The target was a SiaC family regulatory phosphoprotein domain-containing protein from Bacteroidota, possibly a single domain of it: MEPLRIKSAIDTPEVSFDPGTLRFCISGISHPENAKEFYTKLLVWLDEFFEKNQDKQAEPITLDLNFRYINSTSYKYLREVLRKLTVFHKKGFNIQIVWQYQVEDEDLLEEGQILLSLPDIKLNHQFISYE

The starting binder was a nanobody, numbered here sequentially along its chain: QVQLVESGGGSVQAGGSLRLSCAASGKTSSIGALGWFRQAPGKEREGVAALLTDNGFTYYADSVKGRFTVSLDNAKNTVYLQMNSLKPEDTALYYCAASTRPGVVSLSKKLYDYWGQGTQVTVSA

This is the structural model for those sequences.
Amino acid sequence: MEPLRIKSAIDTPEVSFDPGTLRFCISGISHPENAKEFYTKLLVWLDEFFEKNQDKQAEPITLDLNFRYINSTSYKYLREVLRKLTVFHKKGFNIQIVWQYQVEDEDLLEEGQILLSLPDIKLNHQFISYE
Amino acid sequence: QVQLVESGGGSVQAGGSLRLSCAASGKTSSIGALGWFRQAPGKEREGVAALLTDNGFTYYADSVKGRFTVSLDNAKNTVYLQMNSLKPEDTALYYCAASTRPGVVSLSKKLYDYWGQGTQVTVSA
């Protein structure tokens, strides 16, 4: 299965979902003109990945989220990504979320804390601050 | 509030092993993260390894991945740093640090409010 690679642009984040390493990364600024179109690419890729990998790996699948900014529409679709991962977690996939933020950006930390505490999101997660 | 006391430092030949200990006392139930930092002469203090107390998640600097393991004994309120395959560049003063922030781990010293005195590790060729 081919990796999902999307280069960053002015209003869209970089995406690197690598099925070989089990490291799925989204980083940068998310303010797309069409958030549905952008995030649907991620959702479709994830459906294919989990369909083709039903023998559940022992190694964790890590979604690494390193936003500098995320608008409300992108936040909505990110929640859909996390709901999809929650479905597969309940099916026995070993999934963890890493939310990275600059140590001074308390608002971004709070956004991650709220999102990952929502009742429809049941995923192991950690917050990592960096300078 | 929280006191941290490191031990286990010393001198070892390259390729050897050491295990550092950090005993936490005081309001230890308030600790959300524990970390190990090091400072070599003339260098900035850098994060080496850290651990979340609520779920045991560990996070390592790239320079020590696969060689160092951080662990916690909750019964003793003691965090350990097992250092294997030691190299001369691991020579430093090693510090234990604690944060009261729940659910957040970091190799950034800015997260940590409580610090131990440090224990010296010297690795000779």
């Amino acid at each position: 299965m081919e990796p999902l690679r999307i280069k960053s642009a002015i209003d869209t984040p970089e995406v690197s979902f690598d099925p070989g390493t089990l490291r799925f990364c989204i980083s940068g600024i998310s303010h797309p003109e069409n958030a549905k179109e952008f995030y649907t690419k991620l959702l479709v890729w994830l459906d294919e990945f989990f369909e083709k990998n039903q023998d559940k790996q022992a190694e964790p699948i890590t979604l690494d989220l390193n936003f500098r900014y995320i608008n409300s529409t992108s936040y909505k679709y990110l929640r859909e990504v996390l709901r999809k991962l929650t479905v597969f977690h309940k099916k026995g996939f070993n999934i963890q979320i890493v939310w990275q933020y600059q140590v001074e950006d308390e608002d971004l930390l709070e956004e991650g804390q709220i999102l990952l505490s929502l009742p429809d999101i049941k995923l192991n997660h950690q917050f990592i601050s960096y300078e | 509030q929280v006191q941290l006391v490191e031990s286990g430092g010393g001198s070892v030949q390259a390729g050897g092993s050491l295990r550092l200990s950090c005993a936490a006392s005081g309001k230890t139930s308030s600790i959300g993260a524990l970390g190990w930092f090091r400072q070599a002469p003339g260098k900035e203090r850098e994060g080496v390894a850290a651990l979340l107390t609520d779920n045991g998640f560990t996070y390592y600097a790239d320079s020590v991945k696969g060689r160092f393991t951080v662990s916690l004994d909750n019964a003793k309120n003691t965090v350990y740093l097992q250092m294997n395959s030691l190299k001369p560049e691991d020579t430093a003063l090693y510090y234990c640090a604690a944060s009261t922030r729940p659910g957040v781990v970091s190799l950034s010293k800015k997260l940590y409010d409580y610090w131990g005195q440090g224990t010296q590790v010297t690795v000779s060729a």

The site centered on a target strand running from H125 to S129, with Y101 on another strand, E106 and L109 in a helix, and V103, E104 and E131 in loops. None of these binders was made or tested; all structures and binding effects were predicted.

The binder's CDR3 paired with the strand, backbone to backbone, through G103 and V105. Binder V104 rested against target Y101 and F127, while S106 and S108 hydrogen-bonded to target S129 and E131, respectively. Binder R101 formed a salt bridge with target E106, and K110 with target E104. From CDR2, N55, F57 and Y59 covered target Q126 and I128. Each variant was built on the best design so far, called the baseline.

The predicted affinity conferred by S106N trailed that of the baseline by a wide margin. The serine had hydrogen-bonded to both the backbone and side chain of target S129, whereas the variant could not be placed reliably. Asparagine is also polar, but was probably too large for such a close fit.

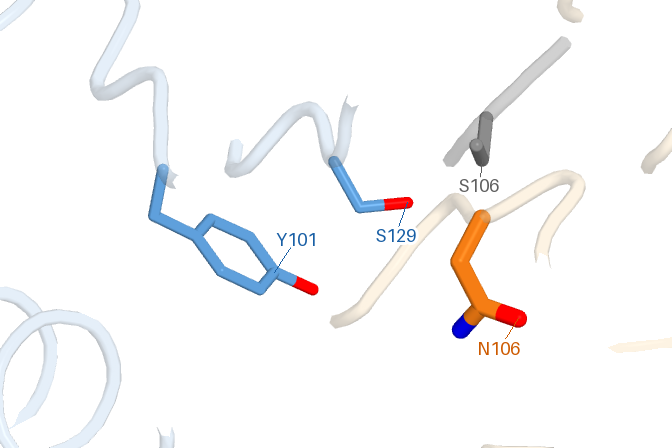
S106N beside target Y101 and S129, with the old side chain gray, the new one orange and target residues blue. The close-ups each come from a single predicted structure, whose polar contacts are dashed; the discussion ignores those that don't recur across predictions.

Judged against the baseline, the V104F variant's modelled hold was far looser. Valine had nestled against target Y101 and F127, and with phenylalanine no dependable complex emerged. The space beside those rings may have been too tight for another.

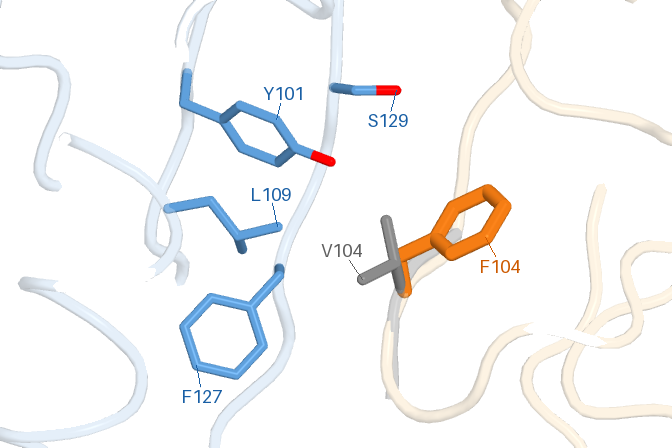
V104F laid onto the earlier pose, with target Y101, L109, F127 and S129.

R101K was predicted to make a better binder, and it entered the baseline. Lysine kept the salt bridge to target E106 and added contact with target L109, which binder V104 now reached too. The slimmer cationic tip perhaps let the loop settle closer to the helix.

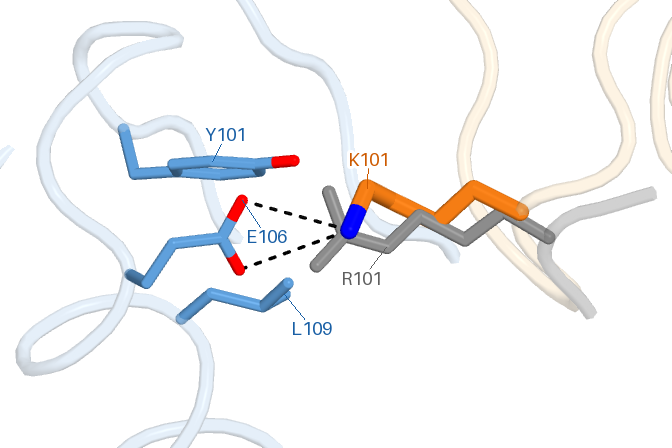
R101K with target Y101, E106 and L109.

Our calculations indicated that V105E strongly disfavored complex formation. The valine's backbone had paired with target F127 and S129, but the variant found no convincing pose. Side chains matter even where the backbone does the bonding: valine favors an extended strand, while glutamate favors it less and is costly to bury.

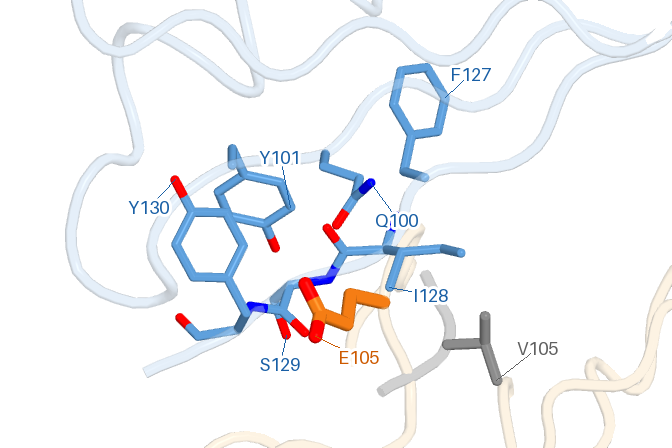
V105E laid onto the earlier pose, with target Y101 and F127 through Y130.

The computed affinity with L107H roughly equaled that of the baseline, so leucine stayed. It had only grazed target S129, and histidine made no lasting contact. Although binder V104 lost touch with target L109, position 107 seemed to contribute little.

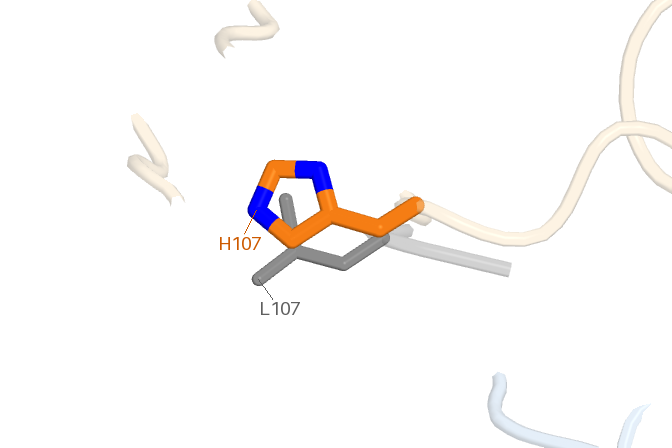
L107H, with no target residue near enough to draw.

With L52S and K101G together, the predicted hold was much looser, and no trustworthy pose remained. Glycine removed the side chain that had engaged target E106 and L109, while serine replaced a leucine that only brushed target Q126. Losing the salt bridge was a plausible cause, but the edits were not tested separately.

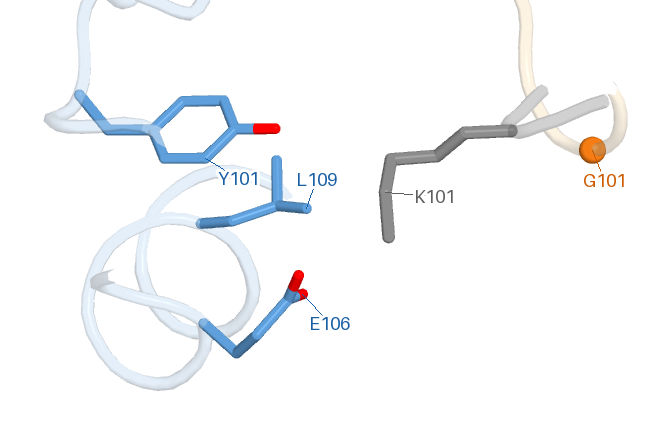
K101G laid onto the earlier pose, with target Y101, E106 and L109.

V105L was predicted to leave a far poorer binder. The pairing with target F127 and S129 again gave way to an uncertain placement. Since leucine is hydrophobic, charge could not explain both results at this position; valine's compact, beta-branched shape was the likelier requirement.

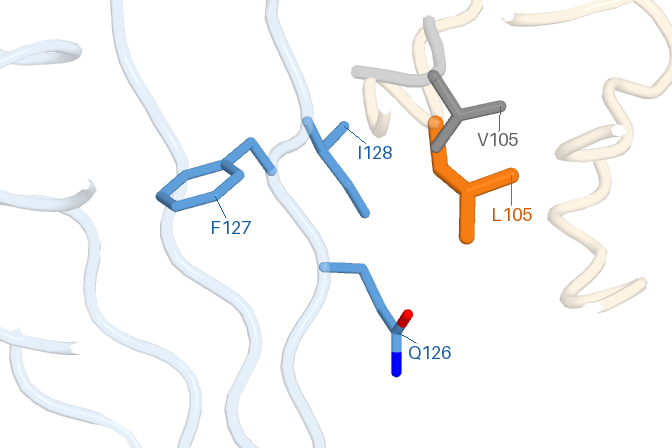
V105L laid onto the earlier pose, with target Q126, F127 and I128.

By our calculations L111I favored complex formation, and it was carried forward. Both side chains made only glancing contact with target V103 and S129, so the contacts did not explain the gain.

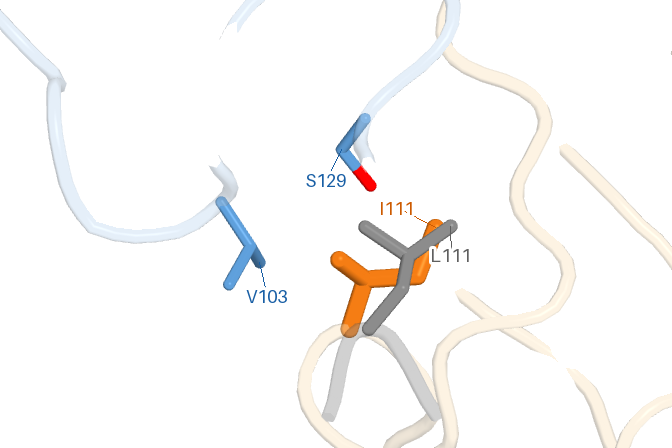
L111I with target V103 and S129.

The predicted affinity conferred by T100G and G103R together exceeded that of the baseline, and both were kept. Position 100 had no persistent target contact before or after. Arginine at 103 preserved the backbone bond to target F127, lay against target H125 and F127, and hydrogen-bonded to the H125 backbone. Its long side chain offered the visible explanation, though glycine at 100 might also have eased the loop's shape.

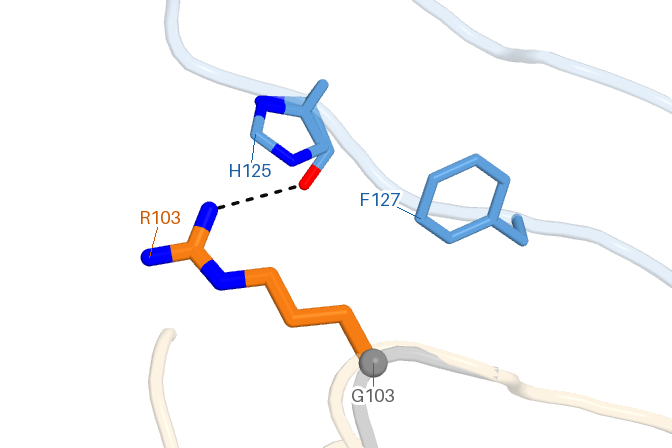
G103R with target H125 and F127.

The L52I variant's modelled hold was firmer, and it became the baseline. Where leucine had skimmed target Q126, isoleucine sat properly against it. Moving the branch nearer the backbone apparently improved the fit without adding bulk.

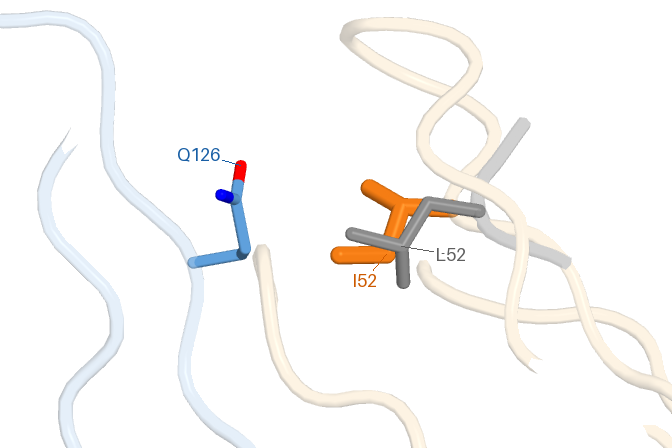
L52I with target Q126.

P102E was predicted to make a poorer binder. Proline had lightly touched target Q113 and F127; glutamate kept only the latter contact, and binder V104 lost target L109. Proline may have served mainly to stiffen the loop.

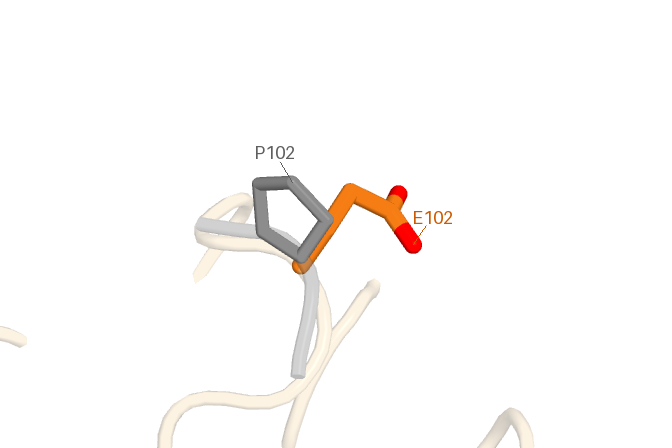
P102E, with no target residue close enough to show.

The calculations indicated that F57I heavily disfavored the complex. Phenylalanine had spanned target Q126 and I128, but isoleucine reached only Q126, and binder N55 lost its hydrogen bond to that residue. Hydrophobicity alone seemed insufficient without the ring's breadth.

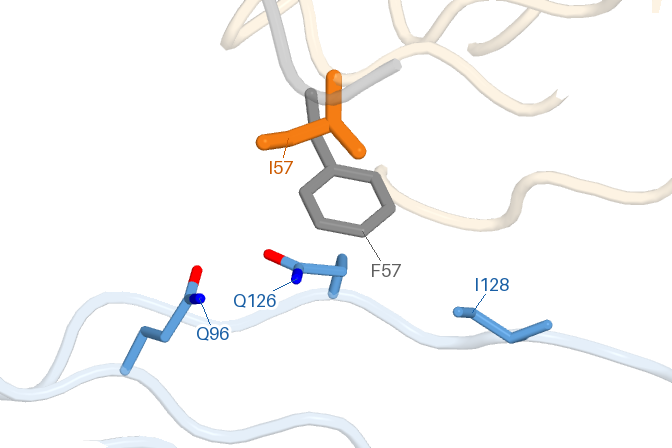
F57I with target Q96, Q126 and I128.

The expected affinity with I52R fell far below that of the baseline. Isoleucine's contact with target Q126 was replaced by no credible binding arrangement. A long, charged side chain probably could not fit where a compact hydrophobic one had.

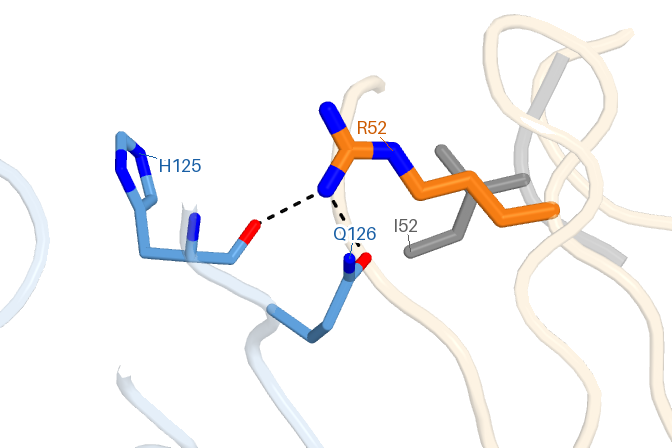
I52R with target H125 and Q126.

Judged against the baseline, the S108P variant's predicted hold was much looser. Serine had hydrogen-bonded to target E131, whereas proline made no steady contact and the pose shifted. Binder V104 lost target L109, S106 lost its bond to the target S129 backbone, and K110 no longer lay against target E131. Proline has neither a hydroxyl nor a backbone NH, and it may also have distorted the loop.

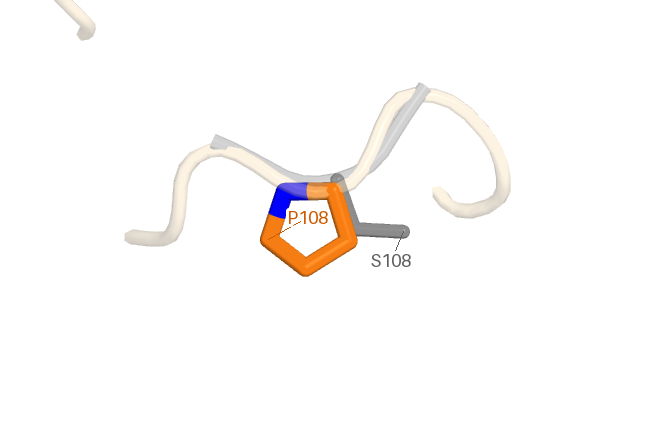
S108P, with the old binder laid onto the new pose and no target residue near enough to draw.

F57S was predicted to leave a much poorer binder. Serine scarcely reached target Q126 and gave up target I128, and the hydrogen bond from binder N55 to target Q126 vanished again. As with isoleucine, the pattern suggested that the ring both covered the strand and helped position its neighbor.

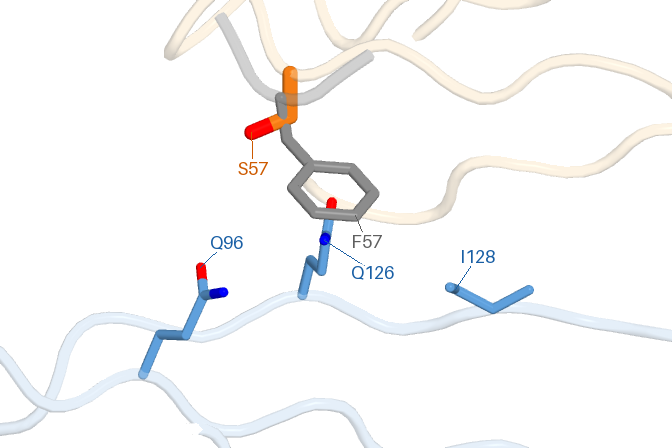
F57S with target Q96, Q126 and I128.

Our calculations showed V104L strongly disfavoring complex formation. Leucine touched the same target residues as valine, Y101, L109 and F127, and binder R103 even gained a hydrogen bond to target N124. However, binder K101 lost its salt bridge to target E106, S106 its bond to the target S129 backbone, and K110 its packing against target E131. Together with V104F, this suggested that extra bulk here pushed the rest of the loop out of place.

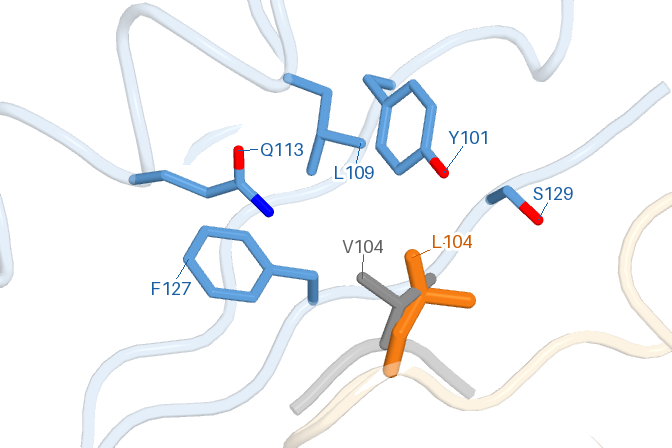
V104L with target Y101, L109, Q113, F127 and S129.

The computed affinity conferred by I52Q trailed far behind that of the baseline. Glutamine still lay against target Q126, yet binder V104 lost its contacts with target Y101, L109 and F127. With the arginine result, this hinted that a compact nonpolar residue at 52 helped support CDR3.

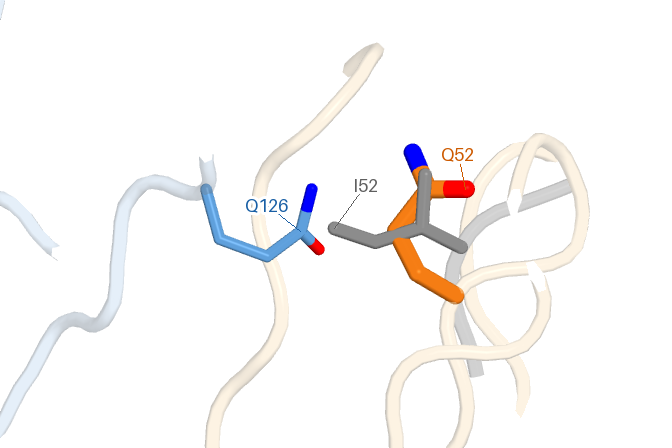
I52Q with target Q126.

With F57W and R103G together, the modelled hold was far looser. Tryptophan kept the contacts with target Q126 and I128 and added hydrogen bonds to target Q96 and Q126. Glycine retained the backbone bond to target F127 but surrendered arginine's other contacts with F127 and H125, and binder V105 lost target I128. The new hydrogen bonds did not rescue the pair, though the loss could not be assigned to either edit alone.

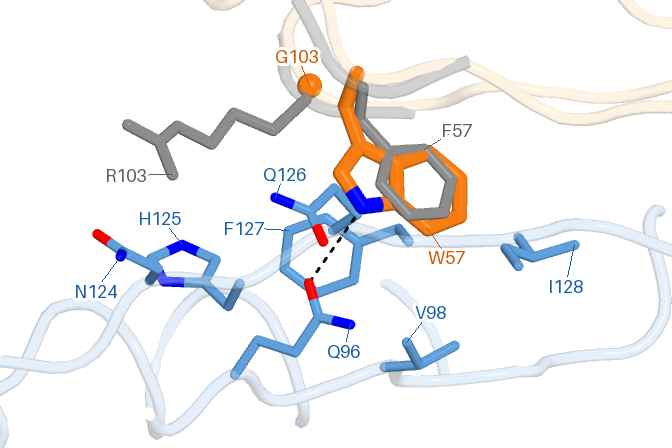
F57W and R103G with target Q96, V98 and N124 through I128.

The best design overall carried L52I, T100G, R101K, G103R and L111I. It had a confidently modelled interface and was predicted to bind far better than the start: QVQLVESGGGSVQAGGSLRLSCAASGKTSSIGALGWFRQAPGKEREGVAALITDNGFTYYADSVKGRFTVSLDNAKNTVYLQMNSLKPEDTALYYCAASGKPRVVSLSKKIYDYWGQGTQVTVSA

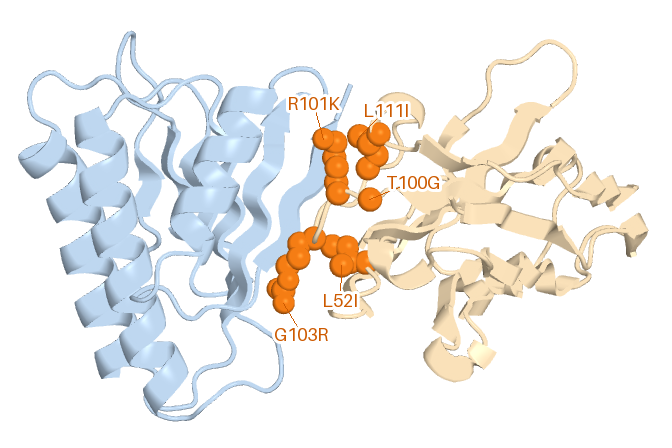
The final complex, with the target pale blue, the binder pale orange and side chains that differ from the start as orange spheres.

For this target, the predictions favored a CDR3 that paired its backbone with target F127 and S129 through binder positions 103 and 105. They favored valine at 105 and at 104, the latter fitted against target Y101, L109 and F127, and small hydroxyl side chains at 106 and 108 for target S129 and E131. Positive charges met the acidic surroundings: lysine at 101 for target E106, and lysine at 110, never varied, for target E104 and E131. Arginine at 103, gained alongside glycine at 100, covered target H125 and F127. Proline was preferred at 102 and isoleucine at 111, while 107 tolerated histidine.

In CDR2, the predictions favored isoleucine at 52 against target Q126 and phenylalanine at 57 across target Q126 and I128, flanked by the unvaried N55 and Y59. They argued against larger side chains at 104, 105 or 106, glutamate at 102 or 105, proline at 108, long polar residues at 52, and smaller, nonaromatic ones at 57.